The starting design was a nanobody modelled against a helical surface of a phage protein from Flavobacteriales, which it touched with all three CDR loops and part of its framework.

Target sequence: MKRQNKYRKFQLQQKNIEALEKENSRFKRVYSEYENMSNELWNLENSNGEPVPDDFINAMVLQASYLEDEIEDWLLQFNEKKTKIQH

Starting nanobody: QLQLVESGGGLVQAGGSMRLSCAASGFILDGIAGWHRQAPGKQRELVAKINRHGTSYDDSVKGRFTISRDNTKNTVYLQMNSLKVEDTAVYYCAALYYTESDVEYYWGQGTQVTVSS

With each chain numbered sequentially, the binder's Ile32, His36, Lys49, Ala94, Leu96 and Tyr105 gathered around target Tyr66. CDR2 faced an acidic stretch of the target, including Asp69, Glu70 and Asp73, while CDR3 reached its Arg26, Arg29 and Val30. All structures and outcomes described here came from computation, not from experiment.

The first step, I32P+G54R, outperformed the start in silico and became the running best. In CDR1, proline retained isoleucine's packing against target Tyr66 and Glu70. In CDR2, where glycine had made no stable contact, arginine formed salt bridges with target Asp69, Glu72 and Asp73, and nearby Asn51 gained hydrogen bonds. Either a stiffer loop or the complementary charge could have helped.

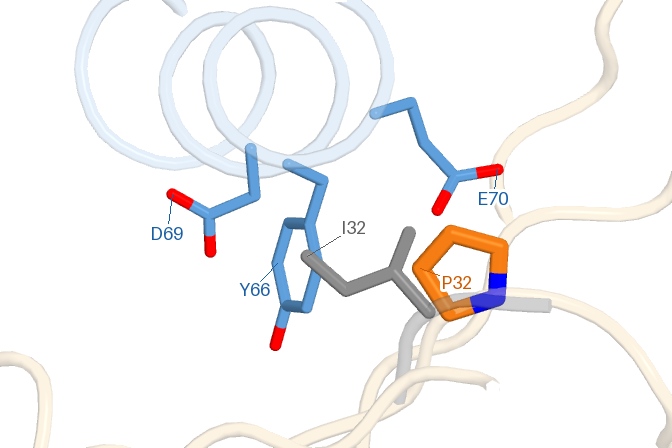
I32P, with the old side chain in gray, the new one in orange, and target Tyr66, Asp69 and Glu70 in blue. In every panel, a dashed line is a polar contact in that particular model; only those that persist from model to model count as bonds in the text.

P32K+Y105Q came out far behind the running best in the prediction. Pro32 had rested against target Tyr66 and Glu70, and Tyr105 in CDR3 against target Met37 and Gln63. With both rings exchanged for flexible polar chains, the nanobody could not be placed reliably, and neither mutation could be singled out.

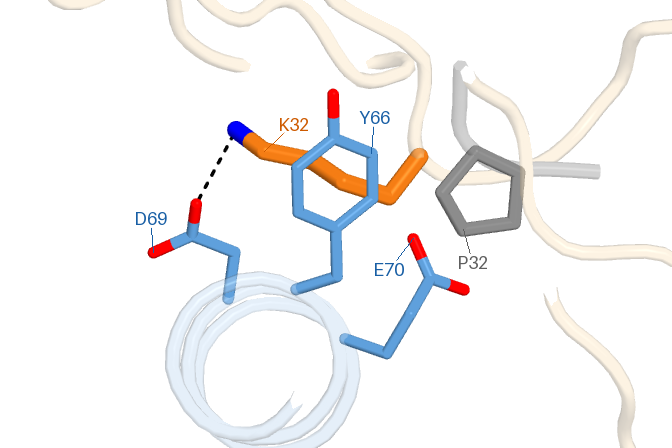
P32K beside target Tyr66, Asp69 and Glu70.

P32Y+G34D also underperformed by a wide margin and gave no trustworthy pose. The backbone of binder Gly34 had hydrogen-bonded to target Tyr66. Added bulk there, or a negative charge near the acidic stretch, may have been hard to accommodate.

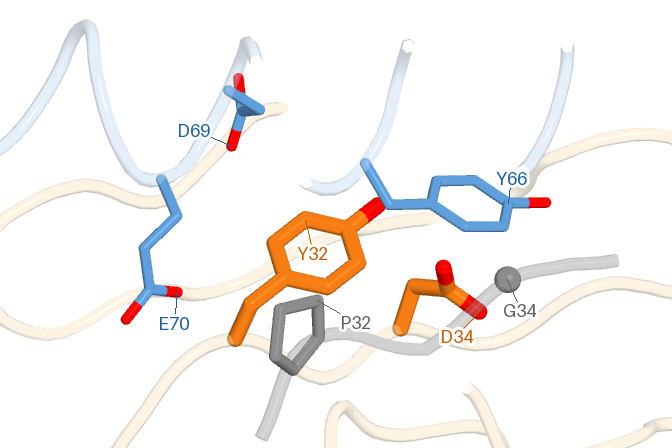
P32Y+G34D with target Tyr66, Asp69 and Glu70.

G34S alone fell far behind as well. Even this small addition left the binding arrangement uncertain, suggesting that CDR1 approached target Tyr66 too closely to allow a side chain at this position.

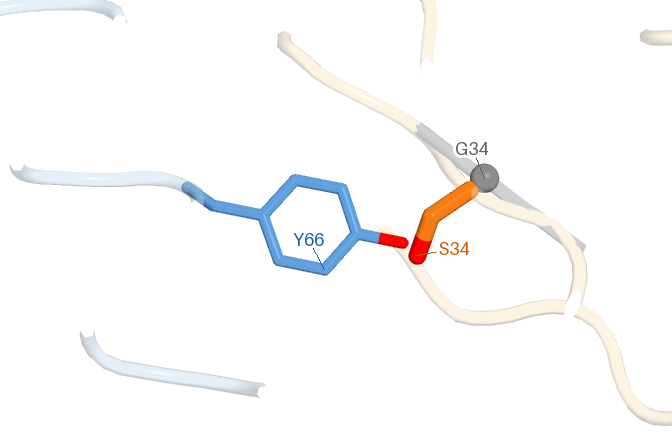
G34S laid onto the earlier design's pose, beside target Tyr66.

Y98T, in CDR3, came out ahead in the prediction and was carried forward. Tyrosine had lain against target Arg26, Val30 and Glu70, hydrogen-bonding to the glutamate. Threonine gave up Glu70, kept Val30 and hydrogen-bonded to Arg26 through both backbone and side chain. A smaller residue may have let the loop settle more comfortably against the helix.

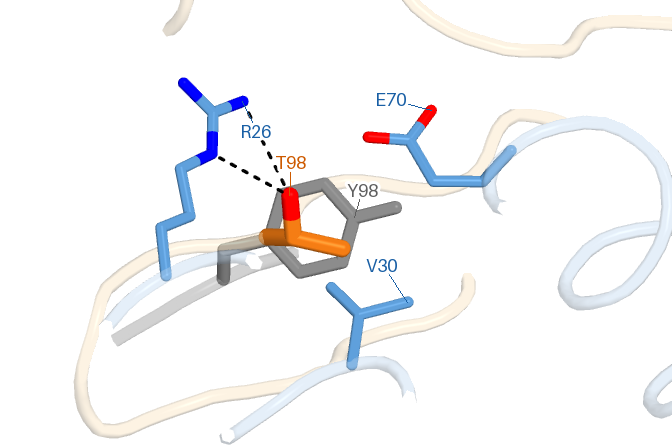
Y98T among target Arg26, Val30 and Glu70.

G31Q+A33M+Y105F outperformed the running best in silico, and all three mutations were kept. The two CDR1 positions only grazed the target before and after. Phe105 preserved packing against target Gln63 and Tyr66, but lost tyrosine's contact with Leu67 and its hydrogen bond to the Gln63 backbone. Meanwhile, framework Gln43 and Arg44 regained contacts around target Asn58 and Leu62. The contacts did not reveal which mutation mattered.

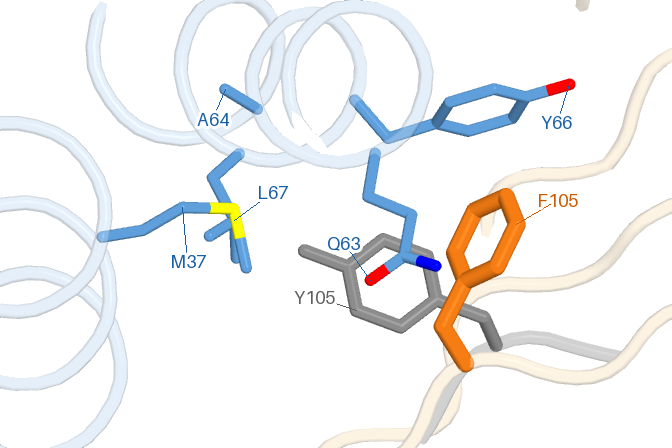
Y105F with target Met37, Gln63, Ala64, Tyr66 and Leu67.

With P32W+E100H+V103N, the design underperformed heavily. Trp32 added a hydrogen bond to target Asp73, but His100 lost glutamate's contacts with target Ser25 and Arg26, bonding to Arg29 through its backbone instead. Asn103 kept target Glu33 while losing valine's packing on Arg29 and Val30. Lost nonpolar contact and a disturbed CDR2 were both plausible costs.

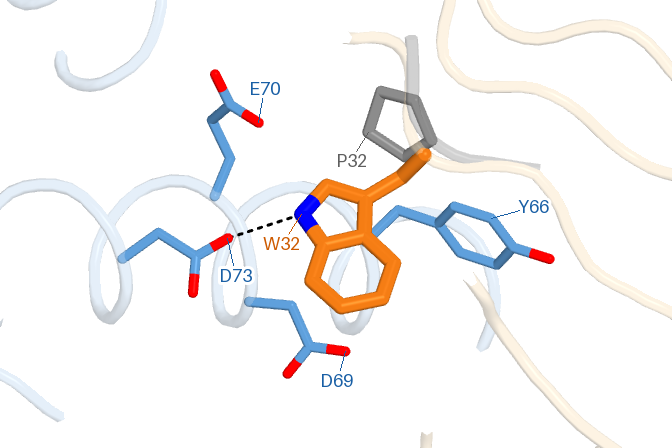
P32W against target Tyr66, Asp69, Glu70 and Asp73.

F105T came out behind in the prediction. Threonine offered a hydrogen bond to target Gln63 in place of the ring's packing against Gln63 and Tyr66. The polar bond apparently could not replace a broad aromatic surface.

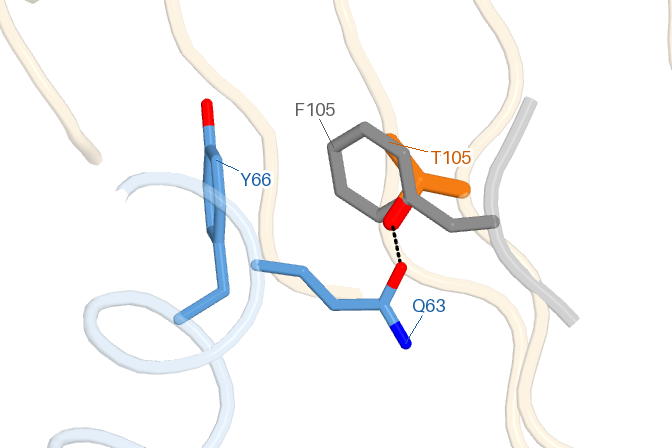
F105T beside target Gln63 and Tyr66.

T98I+T99E finished level with the running best and was not adopted. Ile98 kept target Val30 and added packing on Arg26. Glu99, replacing a threonine that had hardly engaged, hydrogen-bonded to target Arg29 through its backbone but formed no salt bridge. Losses elsewhere may have offset these gains.

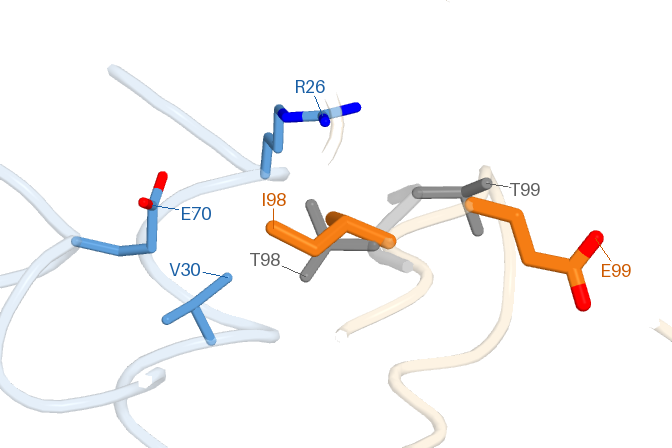
T98I+T99E with target Arg26, Val30 and Glu70.

D102I made no appreciable difference in silico and was set aside. Both residues merely brushed target Arg29, so this CDR3 position seemed too peripheral for charge or hydrophobicity to count.

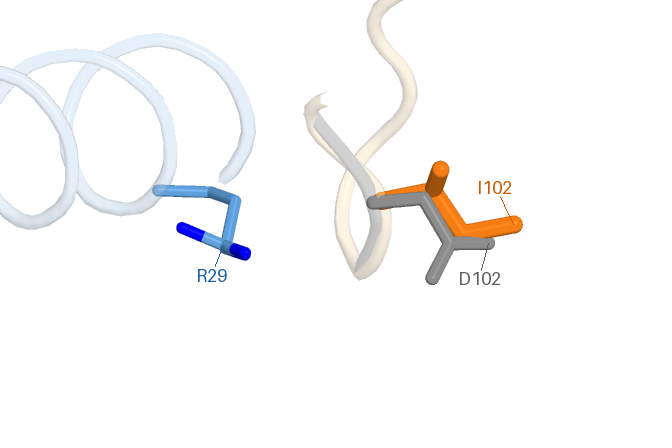
D102I near target Arg29.

G34S, now tried on the newer running best, again came out far behind. This time a pose was obtained, in which serine packed against and hydrogen-bonded to target Tyr66. However, glycine's backbone bond was gone, as was binder Pro32's contact with that tyrosine. The side chain appeared to disturb the surrounding fit.

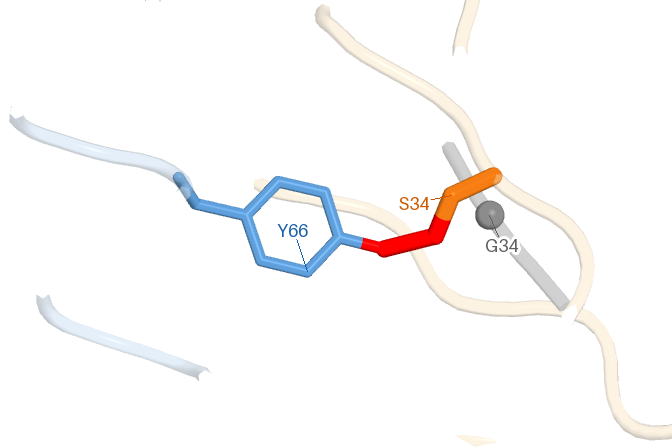
G34S next to target Tyr66.

T98V tied with the running best, so threonine stayed. The similarly shaped valine retained target Val30 and added packing and a backbone hydrogen bond to Arg26. Threonine's hydroxyl therefore seemed dispensable, and its earlier advantage over tyrosine more likely a matter of size or shape.

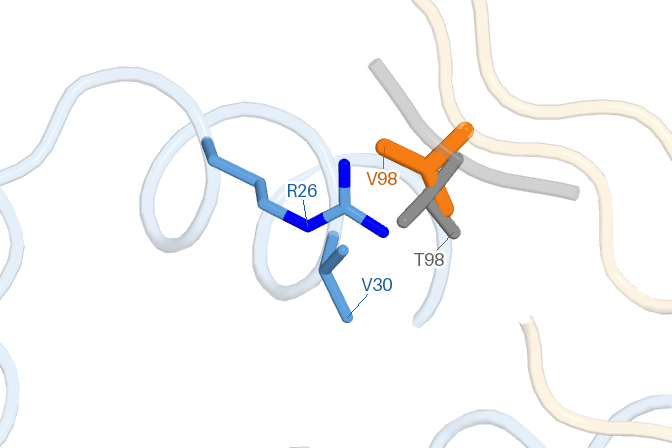
T98V beside target Arg26 and Val30.

The reversion R54G also came out about even, and arginine was retained. Glycine surrendered the salt bridges to target Asp69, Glu72 and Asp73 at no evident cost, perhaps because exposed ion pairs barely repay the water they displace. This pointed to Pro32 as the source of the first step's gain, although the background had since changed.

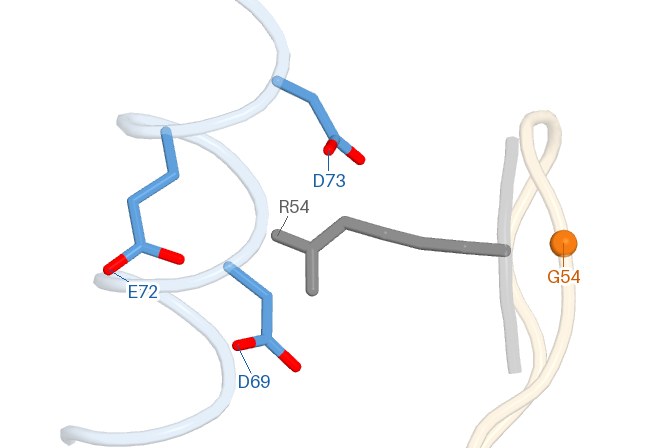
R54G opposite target Asp69, Glu72 and Asp73.

G34A+R54L underperformed severely in silico. Ala34 touched target Tyr66 but lacked glycine's backbone hydrogen bond, while Leu54 lost the salt bridges and scarcely reached target Asp73. Because removing arginine had been tolerated and serine at binder position 34 had not, alanine was the likelier cause, though a penalty from leucine could not be excluded.

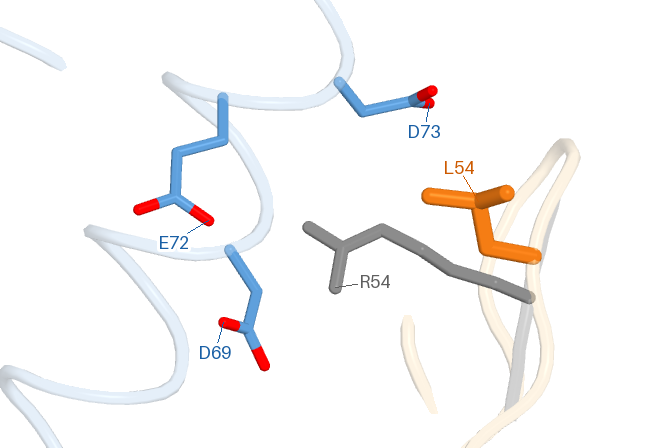
R54L opposite target Asp69, Glu72 and Asp73.

The prediction put N51R+E100Y+V103W far behind. Arg51 exchanged asparagine's hydrogen bonds to target Glu70 and Asp73 for salt bridges to Asp69 and Asp73. Tyr100 lost the bond to target Ser25, and Trp103 extended valine's contacts to target Leu67. Binder Pro32, His53 and Arg54 each lost a contact, suggesting that the larger side chains together unsettled the interface.

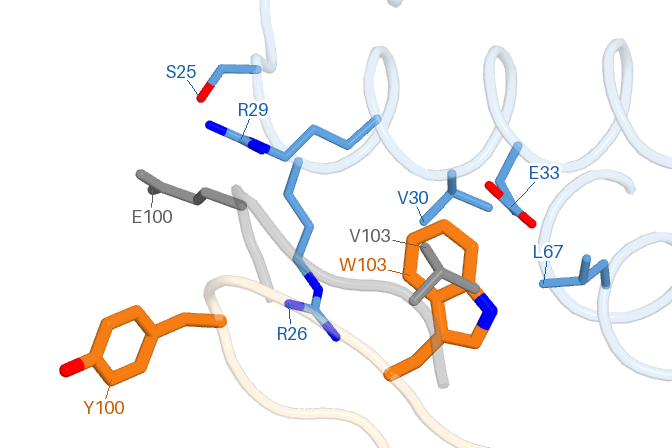
V103W+E100Y with target Ser25, Arg26, Arg29, Val30, Glu33 and Leu67.

K49M+S101A underperformed the running best. Met49 lay against target Ser65, Tyr66 and Asp69 but could not reproduce lysine's hydrogen bonds to Ser65 or its salt bridge to Asp69. Ala101 lost serine's backbone bond to target Arg29, and binder Asn51 switched partners. The loss of polar pairing in either loop could have been responsible.

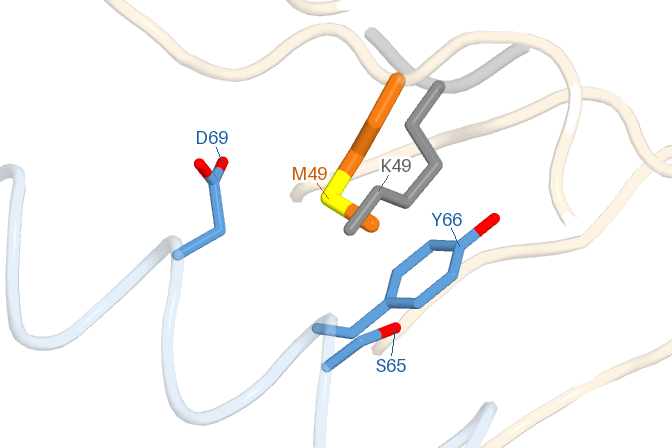
K49M against target Ser65, Tyr66 and Asp69.

The best design overall was therefore the one reached in the sixth step, carrying G31Q+I32P+A33M+G54R+Y98T+Y105F. It far outperformed the start in silico, and its interface was predicted with confidence.

Final nanobody: QLQLVESGGGLVQAGGSMRLSCAASGFILDQPMGWHRQAPGKQRELVAKINRHRTSYDDSVKGRFTISRDNTKNTVYLQMNSLKVEDTAVYYCAALYTTESDVEFYWGQGTQVTVSS

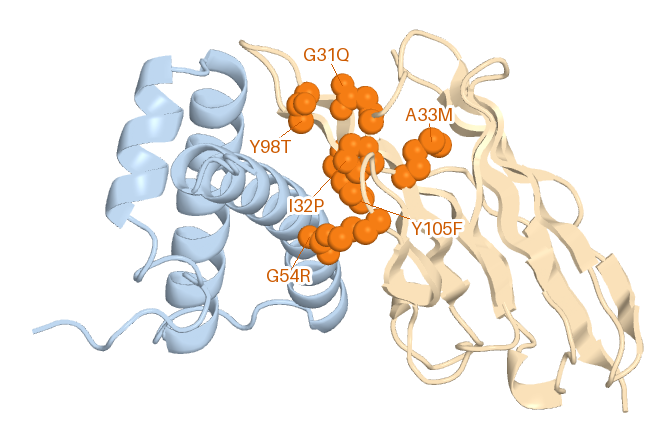
The final complex, with the target in pale blue, the binder in pale orange and the side chains that differ from the start as orange spheres.

The predictions favored a binder that fitted closely around target Tyr66, with glycine at position 34, proline at 32 and an aromatic ring at 105, alongside His36 and Leu96, which were never varied. Toward the target's acidic stretch, they favored designs that kept the polar bonds of Lys49 and Asn51, whereas Arg54 was optional. Toward target Arg26, Arg29 and Val30, a compact, branched side chain suited binder position 98, and the best design retained Glu100 and Val103. The evidence for binder positions 32, 49, 51, 100 and 103 came only from combined mutations. The changes to avoid were a side chain at 34, loss of the ring at 105, and combinations that put bulky residues at 32, 51 or 103, even when these made attractive new contacts.